# Reading the interface between a minibinder and YbeY

The starting design is a 70-residue minibinder that lays its opening loop, first helix and a terminal strand against the enterobacterial endoribonuclease YbeY.

Target: MIKITLNYNNYCKNYNNLPMKNILYNWLNTIFHSYKKKFVINICVVEKKIIQNLNTKFLNINKVTNVLCFSYEDHFFKKFLLGDIILCKEVIEYEALIYNKKIEEYWAHMIIHSSLHLLKFDHIYDNDKKIMQLEEIKLLNILGYSNPYN

Starting design: KDPPESEFHKTAAILEILKLLLGQAQEAAKNKKLKKAYADYIAELKRKIKEYEGVIKKHGIRVKKLRAKN

Predicted starting complex, target first:
């Protein structure tokens, strides 16, 4: 019985500093394991121009960003959460450097953050930000990483 | 009547990524020195785009746009 189906695509020129697929799967399992639902997750790594164009097309924000998340309505079956996590390699690498974070830890944080947004798409209000940050800290600790907000 | 899980991986966001990559590759291929190097890549992108369009149309999967921002 497969609870999580992961499709992992790199559309960047190189593979340096990317998490391995088995590592990503372990992170997703940690995040989603407690939920009584099947998950179909696409993780796509892209360059700045691609994510900027996506941000413009779907959100009318002509800016580069570190991550975009998409969820989809499944009218036929309602058996899966279907989500895309689109990550900008260059921005994530730059932010890890600027914030003095180990690259693997920073990837884990981005995946946790994105996955929690997929779970909480109905909660866009500011009062959810602190609760989400506490959950991020908890999940990072389970994975053996430090609190990203200290 | 359940579509296979492998077809759910073919989403609107990834279709747009493929279209953007195609546009970039076609622009790069206007340089005669690069045209041959991009030919197989362009053909594969076009094939994938057609496949994704077909799957999305067949299943009627709707985009619900949300963003995550750090």

The binder's loop runs past target Val40 and Phe80, its helix meets target Ile50 and Leu54, and its strand pairs with target Ser71. All structures and outcomes here come from computation, with nothing measured experimentally. Each variant is compared with the parent sequence, the best design so far, and its changes carry forward only where stated.

## Glu5Leu + Ile17Ala + Leu21Tyr

Problem: Binder Glu5 touches target Phe80, Leu21 meets target Tyr11, and Ile17 sits among target Tyr11, Cys44, Val46, Ile50, Leu54 and Ile86. What follows from replacing all three?

Solution: The variant is predicted to bind worse. Leu5 keeps its contact and Tyr21 adds hydrogen bonds to the target backbone, but Ala17 scarcely reaches the hydrophobic pocket. The vacated space is the likely cost.

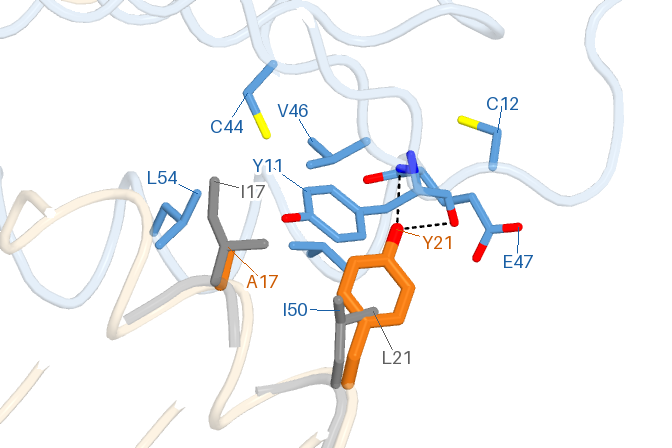
Ile17Ala and Leu21Tyr near target Tyr11, Ile50 and Leu54, with old side chains gray, new ones orange and target residues blue. Each close-up shows one of several predicted models, with close polar atoms joined by dashes; the description keeps to bonds found in a majority of the models.

## Leu66Tyr + Ala68Phe

Problem: On the binder's strand, Leu66 grazes target Cys69, Phe70 and Phe121, while Ala68 skims target Val67 and Leu68. What do aromatic rings do here?

Solution: Predicted binding is essentially unchanged. Tyr66 pairs its backbone with target Cys69, and Phe68 rests against target Val67, Met110 and His113, without evident benefit.

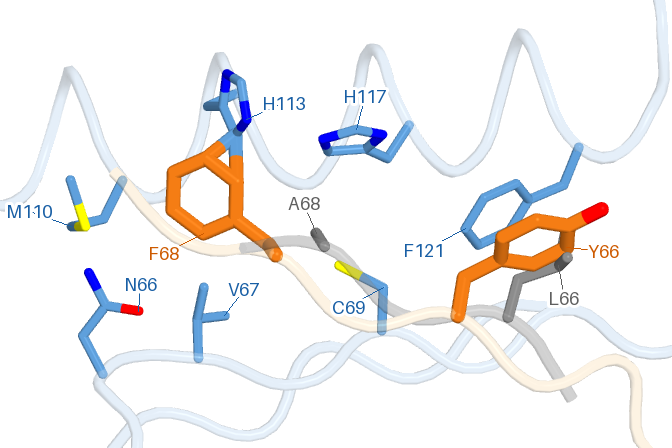
Leu66Tyr and Ala68Phe beside target Val67, Cys69 and His113.

## Asp2Glu + Leu66Ala

Problem: Binder Asp2 lies against target Phe77, and Leu66 makes only glancing contacts. What if the first lengthens and the second shrinks?

Solution: This variant ranks better and becomes the parent sequence. Ala66 nestles against target Leu59 and Phe70, neighbouring binder residues gain hydrogen bonds, and Glu2 merely brushes target Phe76. Alanine may let the strand settle closer, though neither change is tested alone.

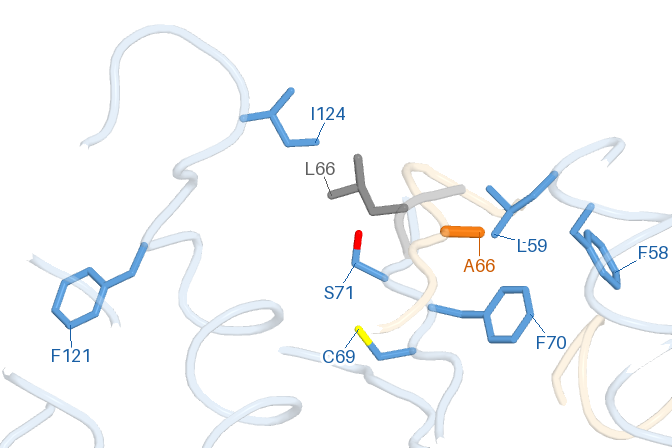
Leu66Ala near target Leu59, Cys69 and Phe70.

## Phe8Ala + Ala12Pro + Lys69Ala

Problem: Binder Phe8 contacts target Val40, Phe77, Phe80 and Leu82; Ala12 grazes target Phe58 and Tyr72; Lys69 meets target Asn66, Val67, Met110 and His113. How do two truncations and a proline fare?

Solution: Predicted binding is improved, and all three carry forward. Both alanines touch less of the target, while Pro12 leans on target Tyr72. Proline may also steady the start of the helix, but the credit cannot be divided.

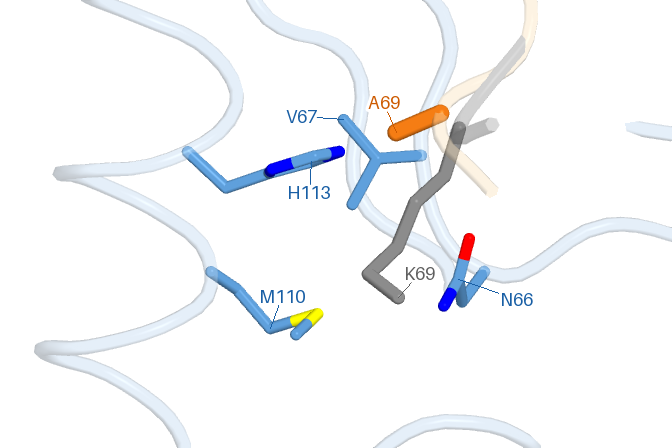
Lys69Ala beside target Asn66, Val67, Met110 and His113.

## Ala13Lys + Arg62Ile

Problem: In the binder's helix, Ala13 faces target Phe70, while loop residue Arg62 pairs its backbone with target Glu73. What happens with lysine and isoleucine?

Solution: The variant ranks far worse. It cannot be placed reliably on the target, so its contacts are unknown. One plausible cause is a long, charged lysine crowding a snug, largely hydrophobic site.

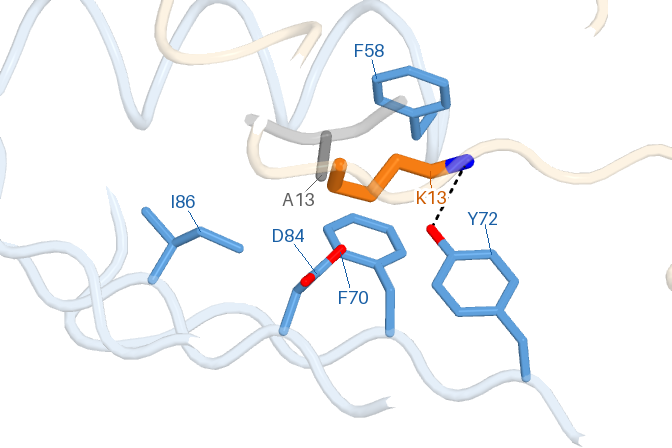
Ala13Lys with target Phe58, Phe70 and Ile86.

## Glu2Ser + Thr11Ser

Problem: Binder Glu2 touches target Phe77, Lys79 and Phe80, while Thr11 hydrogen-bonds to target Tyr72 and Asp84. Can serines stand in?

Solution: The pair is predicted to be tolerated. Ser2 has little contact, and Ser11 loses some packing but retains both hydrogen bonds, suggesting that the hydroxyl matters more than threonine's methyl group.

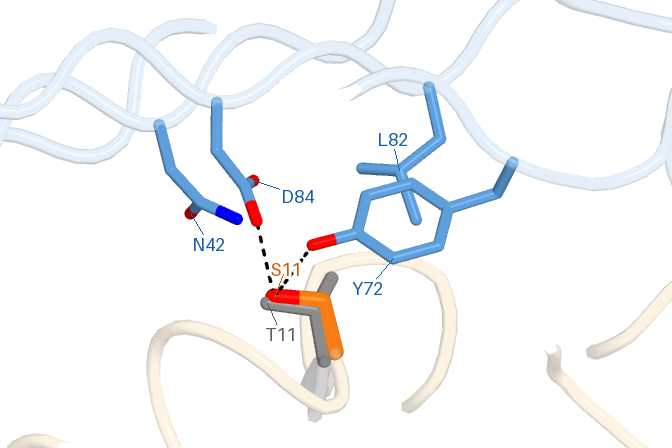
Thr11Ser near target Tyr72, Leu82 and Asp84.

## His9Lys

Problem: In the binder's opening loop, His9 rests on target Asn7 and bonds through its backbone to target Asn42. Does its ring matter?

Solution: The variant ranks about the same. Lys9 still meets target Asn7, though the hydrogen bond disappears and nearby contacts shift. The loop seems adaptable.

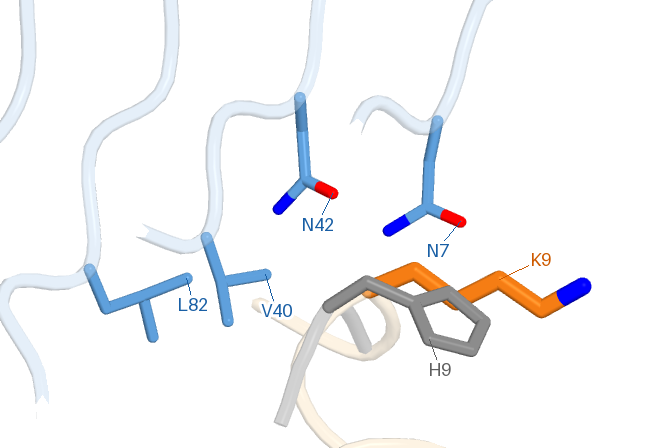
His9Lys beside target Asn7 and Asn42.

## His59Tyr

Problem: His59, in the binder's second helix, has no lasting contact with the target. Does tyrosine make a difference?

Solution: The change is predicted to be advantageous and joins the parent sequence. Tyr59 also stays off the interface. Elsewhere, binder Glu5 gains a salt bridge to target Lys38, and the backbone bond to target Asn42 passes from binder His9 to Ala8. The effect may be indirect; local contacts do not explain it.

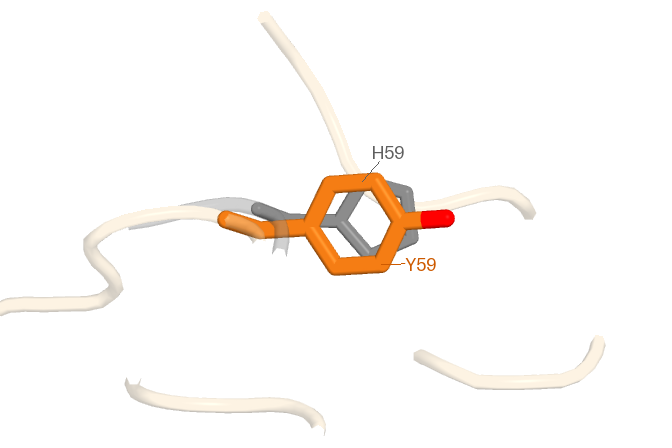
His59Tyr, with no target residue near enough to draw.

## Ile17Glu + Leu21Trp + Ala69Ser

Problem: Binder Ile17 fills the hydrophobic pocket, Leu21 touches target Tyr11 and Ile50, and Ala69 meets target Val67. How are a charge, a large ring and a hydroxyl received?

Solution: Predicted binding is sharply reduced. Trp21 keeps the same partners and Ser69 its backbone bond, but Glu17 retains only target Cys44 and Val46. Placing a carboxylate among nonpolar side chains is probably the main penalty.

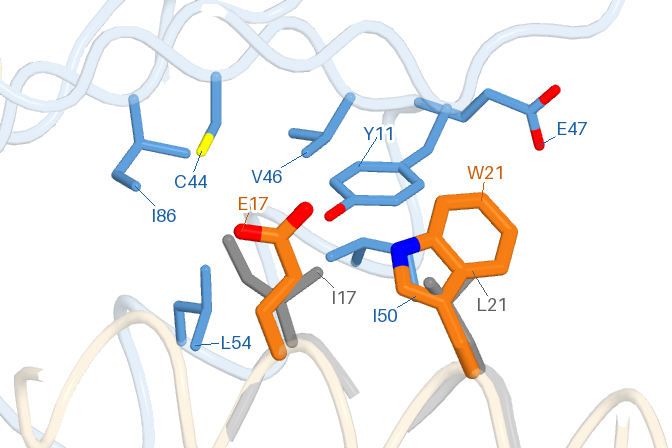
Ile17Glu and Leu21Trp among target Tyr11, Cys44, Val46 and Ile50.

## Ala8Met + Lys64Ser + Ala68Asn

Problem: Binder Ala8 touches target Val40 and Phe80, Lys64 forms a salt bridge with target Asp122, and Ala68 meets target Thr65. What is the net effect of replacing them?

Solution: The ranking hardly moves. Met8 adds target Phe77, and Asn68 adds target Leu59. Ser64 loses the salt bridge, but binder Arg67 takes it over, perhaps compensating.

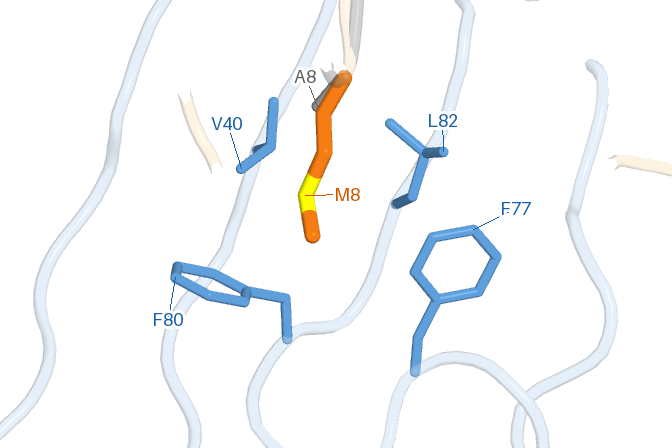
Ala8Met near target Val40, Phe77 and Phe80.

## Glu5Asp + Arg67Pro + Ala69Val

Problem: Binder Glu5 contacts target Thr5, Lys38, Val40 and Phe80, while binder Arg67 and Ala69 pair backbones with target Cys69 and Val67, respectively. How does this trio of changes fare?

Solution: It is predicted to be damaging. Asp5 keeps only the salt bridge, and both backbone pairings vanish. Proline lacks an amide hydrogen and suits strands poorly, making Pro67 a likely contributor.

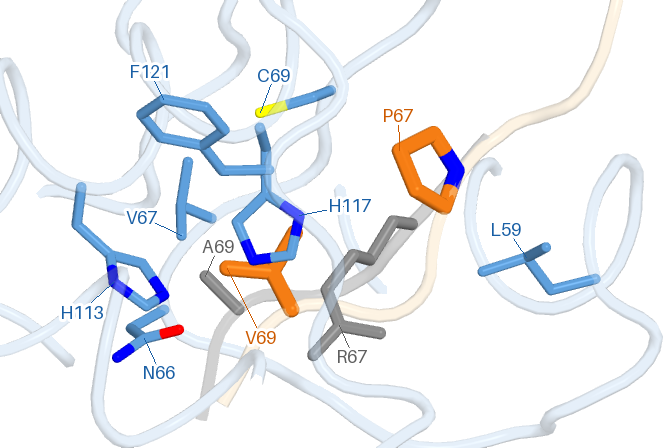
Arg67Pro and Ala69Val beside target Val67, Cys69 and His117.

## Lys64Ser

Problem: Binder Lys64 pairs with the backbone of target Ser71 and bridges to target Asp122. What does serine do on its own?

Solution: Predicted binding stays about level. Ser64 preserves the pairing, and binder Arg67 again picks up the salt bridge, although neighbouring residues lose hydrogen bonds. This lysine's charge appears dispensable.

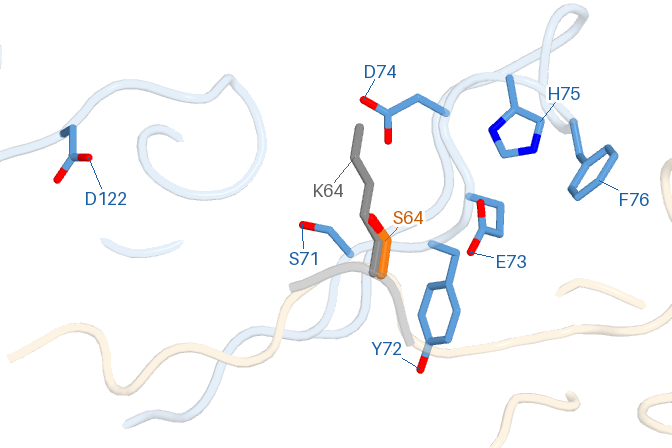
Lys64Ser with target Ser71, Tyr72 and Asp122.

## Ile14Gly + Arg67Tyr + Ala68Ser

Problem: Binder Ile14 lies against target Asn42, Cys44 and Asp84; Arg67 hydrogen-bonds to target His117; Ala68 touches target Thr65. What happens when helix and strand change together?

Solution: The combination is predicted to be tolerated. Gly14 gives up nearly all contact. Tyr67 maintains backbone pairing and hydrogen-bonds to target His113, while Ser68 bonds to target Asn55. Gains along the strand may offset the helix's loss.

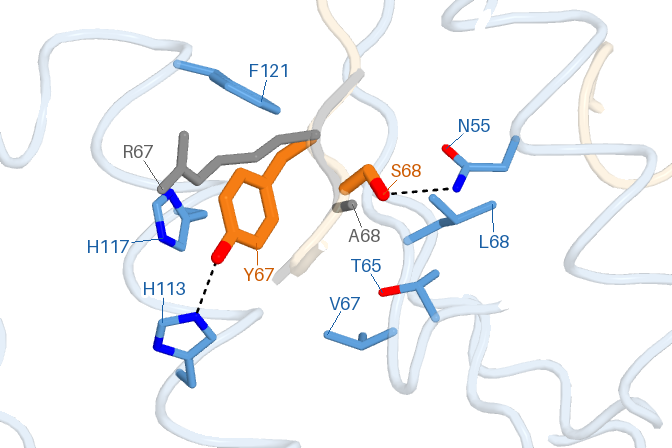
Arg67Tyr and Ala68Ser near target Asn55, His113 and His117.

## Glu2Tyr + Leu18Tyr + Leu20Val

Problem: Binder Glu2 touches target Lys79, Leu18 skims target Tyr11, and Leu20 meets target Ile50 and Asn53. What do two tyrosines and a valine bring?

Solution: The variant ranks alongside the parent sequence. Tyr2 bonds to the target backbone from Phe76 to Lys78, Tyr18 bonds to target Tyr11, and Val20 keeps its partners. Binder Ile14 and Ile17 lose some packing, possibly cancelling the gains.

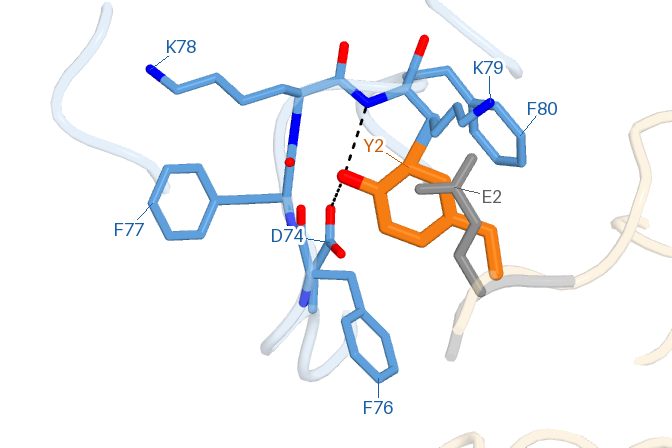
Glu2Tyr beside target Phe76, Phe77, Lys78 and Lys79.

## Glu2Trp + Leu20Val + Leu21Ile

Problem: Binder Glu2 rests on target Lys79, and both leucines touch target Ile50. Do tryptophan and two beta-branched residues shift the balance?

Solution: Predicted binding is much the same. Trp2 spreads across target residues including Tyr72, Phe80 and Leu82, while Val20 and Ile21 preserve the leucines' contacts. Extra contact near a presumably mobile terminus seems to count for little.

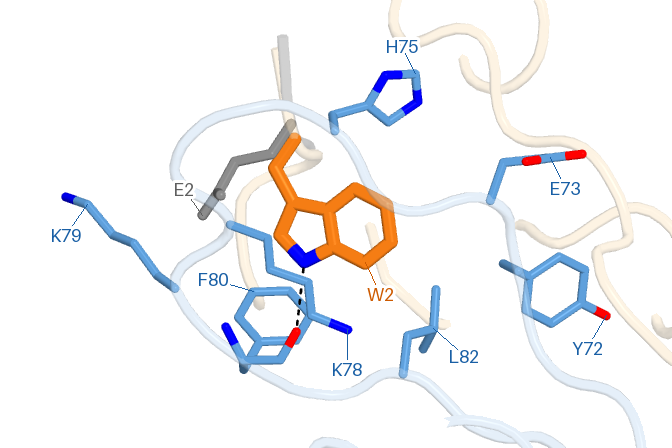
Glu2Trp among target Tyr72, Phe80 and Leu82.

## Ile14Tyr + Ile17Val + Ala66Tyr

Problem: Binder Ile14 and Ile17 both touch target Cys44, and Ala66 sits against target Leu59 and Phe70. What comes of redistributing their bulk?

Solution: The variant is predicted to bind far worse. Both tyrosines hydrogen-bond to the target backbone, but Val17 loses target Val46 and Ile86, and binder Val63 loses target Phe58 and Phe70. An underfilled pocket and displacement by the rings could both contribute, although Tyr66 is tolerated in an earlier combination.

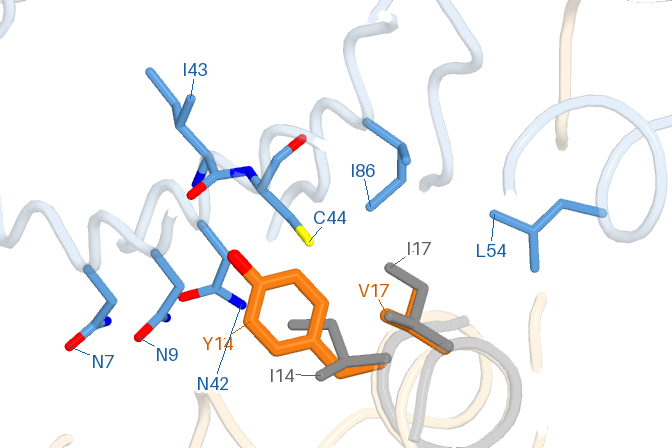
Ile14Tyr and Ile17Val near target Asn42, Cys44, Leu54 and Ile86.

## His9Leu

Problem: Binder His9 now touches just target Asn7. How does a nonpolar side chain compare?

Solution: Leucine is predicted to be tolerated. It also reaches target Val40 and Asn42, but binder Ala8 lets go of them, so contacts seem to be traded within the loop.

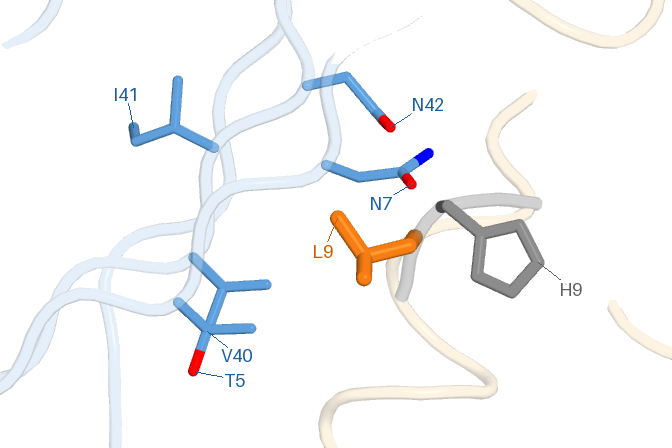
His9Leu beside target Asn7, Val40 and Asn42.

## Pro3Ile + Asn70Gln

Problem: At opposite ends of the binder, Pro3 brushes target Phe80 and Asn70 hydrogen-bonds to target Thr65. How sensitive are these positions?

Solution: The ranking is practically unchanged. Ile3 finds target Phe76, and the backbone of Gln70 bonds to target His113. Both ends appear able to switch partners.

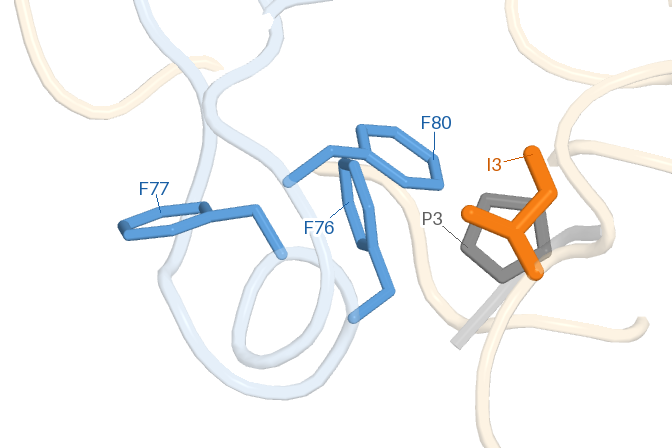
Pro3Ile near target Phe76, Phe77 and Phe80.

## Ala13Val + Lys64Leu + Ala69Leu

Problem: Binder Ala13 faces target Phe70, Lys64 bridges to target Asp122, and Ala69 meets target Val67. What does more hydrophobic surface do?

Solution: Predicted binding holds roughly steady. Val13 adds target Phe58 and Ile86, and Leu69 extends to target His113 and His117. Losing the salt bridge and position 13's backbone bond to target Tyr72 may balance this packing.

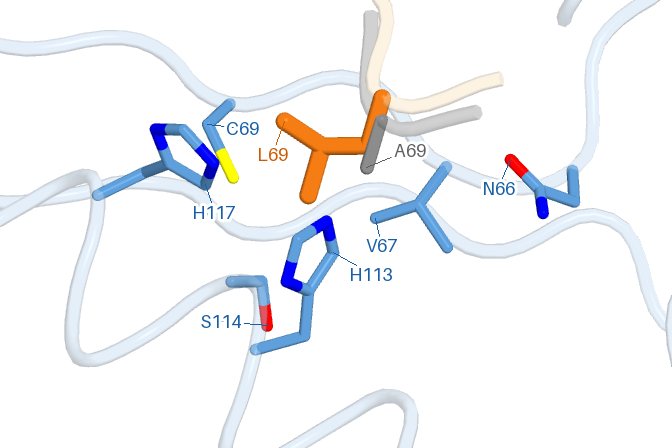
Ala69Leu with target Val67, His113 and His117.

## The resulting design

The best design carries Asp2Glu + Phe8Ala + Ala12Pro + His59Tyr + Leu66Ala + Lys69Ala and is predicted to bind far better than the start.

Final sequence: KEPPESEAHKTPAILEILKLLLGQAQEAAKNKKLKKAYADYIAELKRKIKEYEGVIKKYGIRVKKARAAN

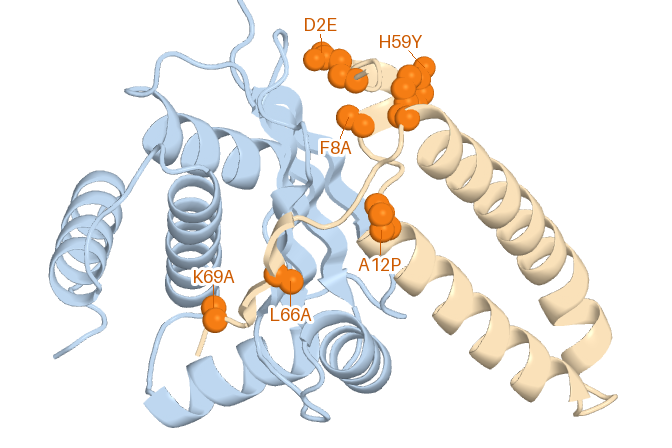
The final complex, with the target pale blue, the binder pale orange and side chains that differ from the start as orange spheres.

## What YbeY wants from a binder

In the binder's first helix, the predictions favor isoleucine at 17, filling the pocket around target Val46, Leu54 and Ile86. Every variant replacing it ranks worse, though each includes other changes. Position 13 appears to suit a small nonpolar residue such as alanine or valine. Just before the helix, a hydroxyl at 11 maintains a hydrogen bond to target Asp84.

Along binder positions 62 to 69, the predictions favor backbone pairing with target Val67, Cys69 and Ser71, while allowing varied side chains. Binder Ala66 is favored together with Glu2, and Ala8, Pro12 and Ala69 as a group. Only Tyr59 improves predicted binding in isolation.

The predictions argue against charge at binder positions 13 or 17, a smaller residue at 17, and proline within the strand. Extra contacts at the chain ends offer little predicted gain, so the filled pocket and paired strand come first.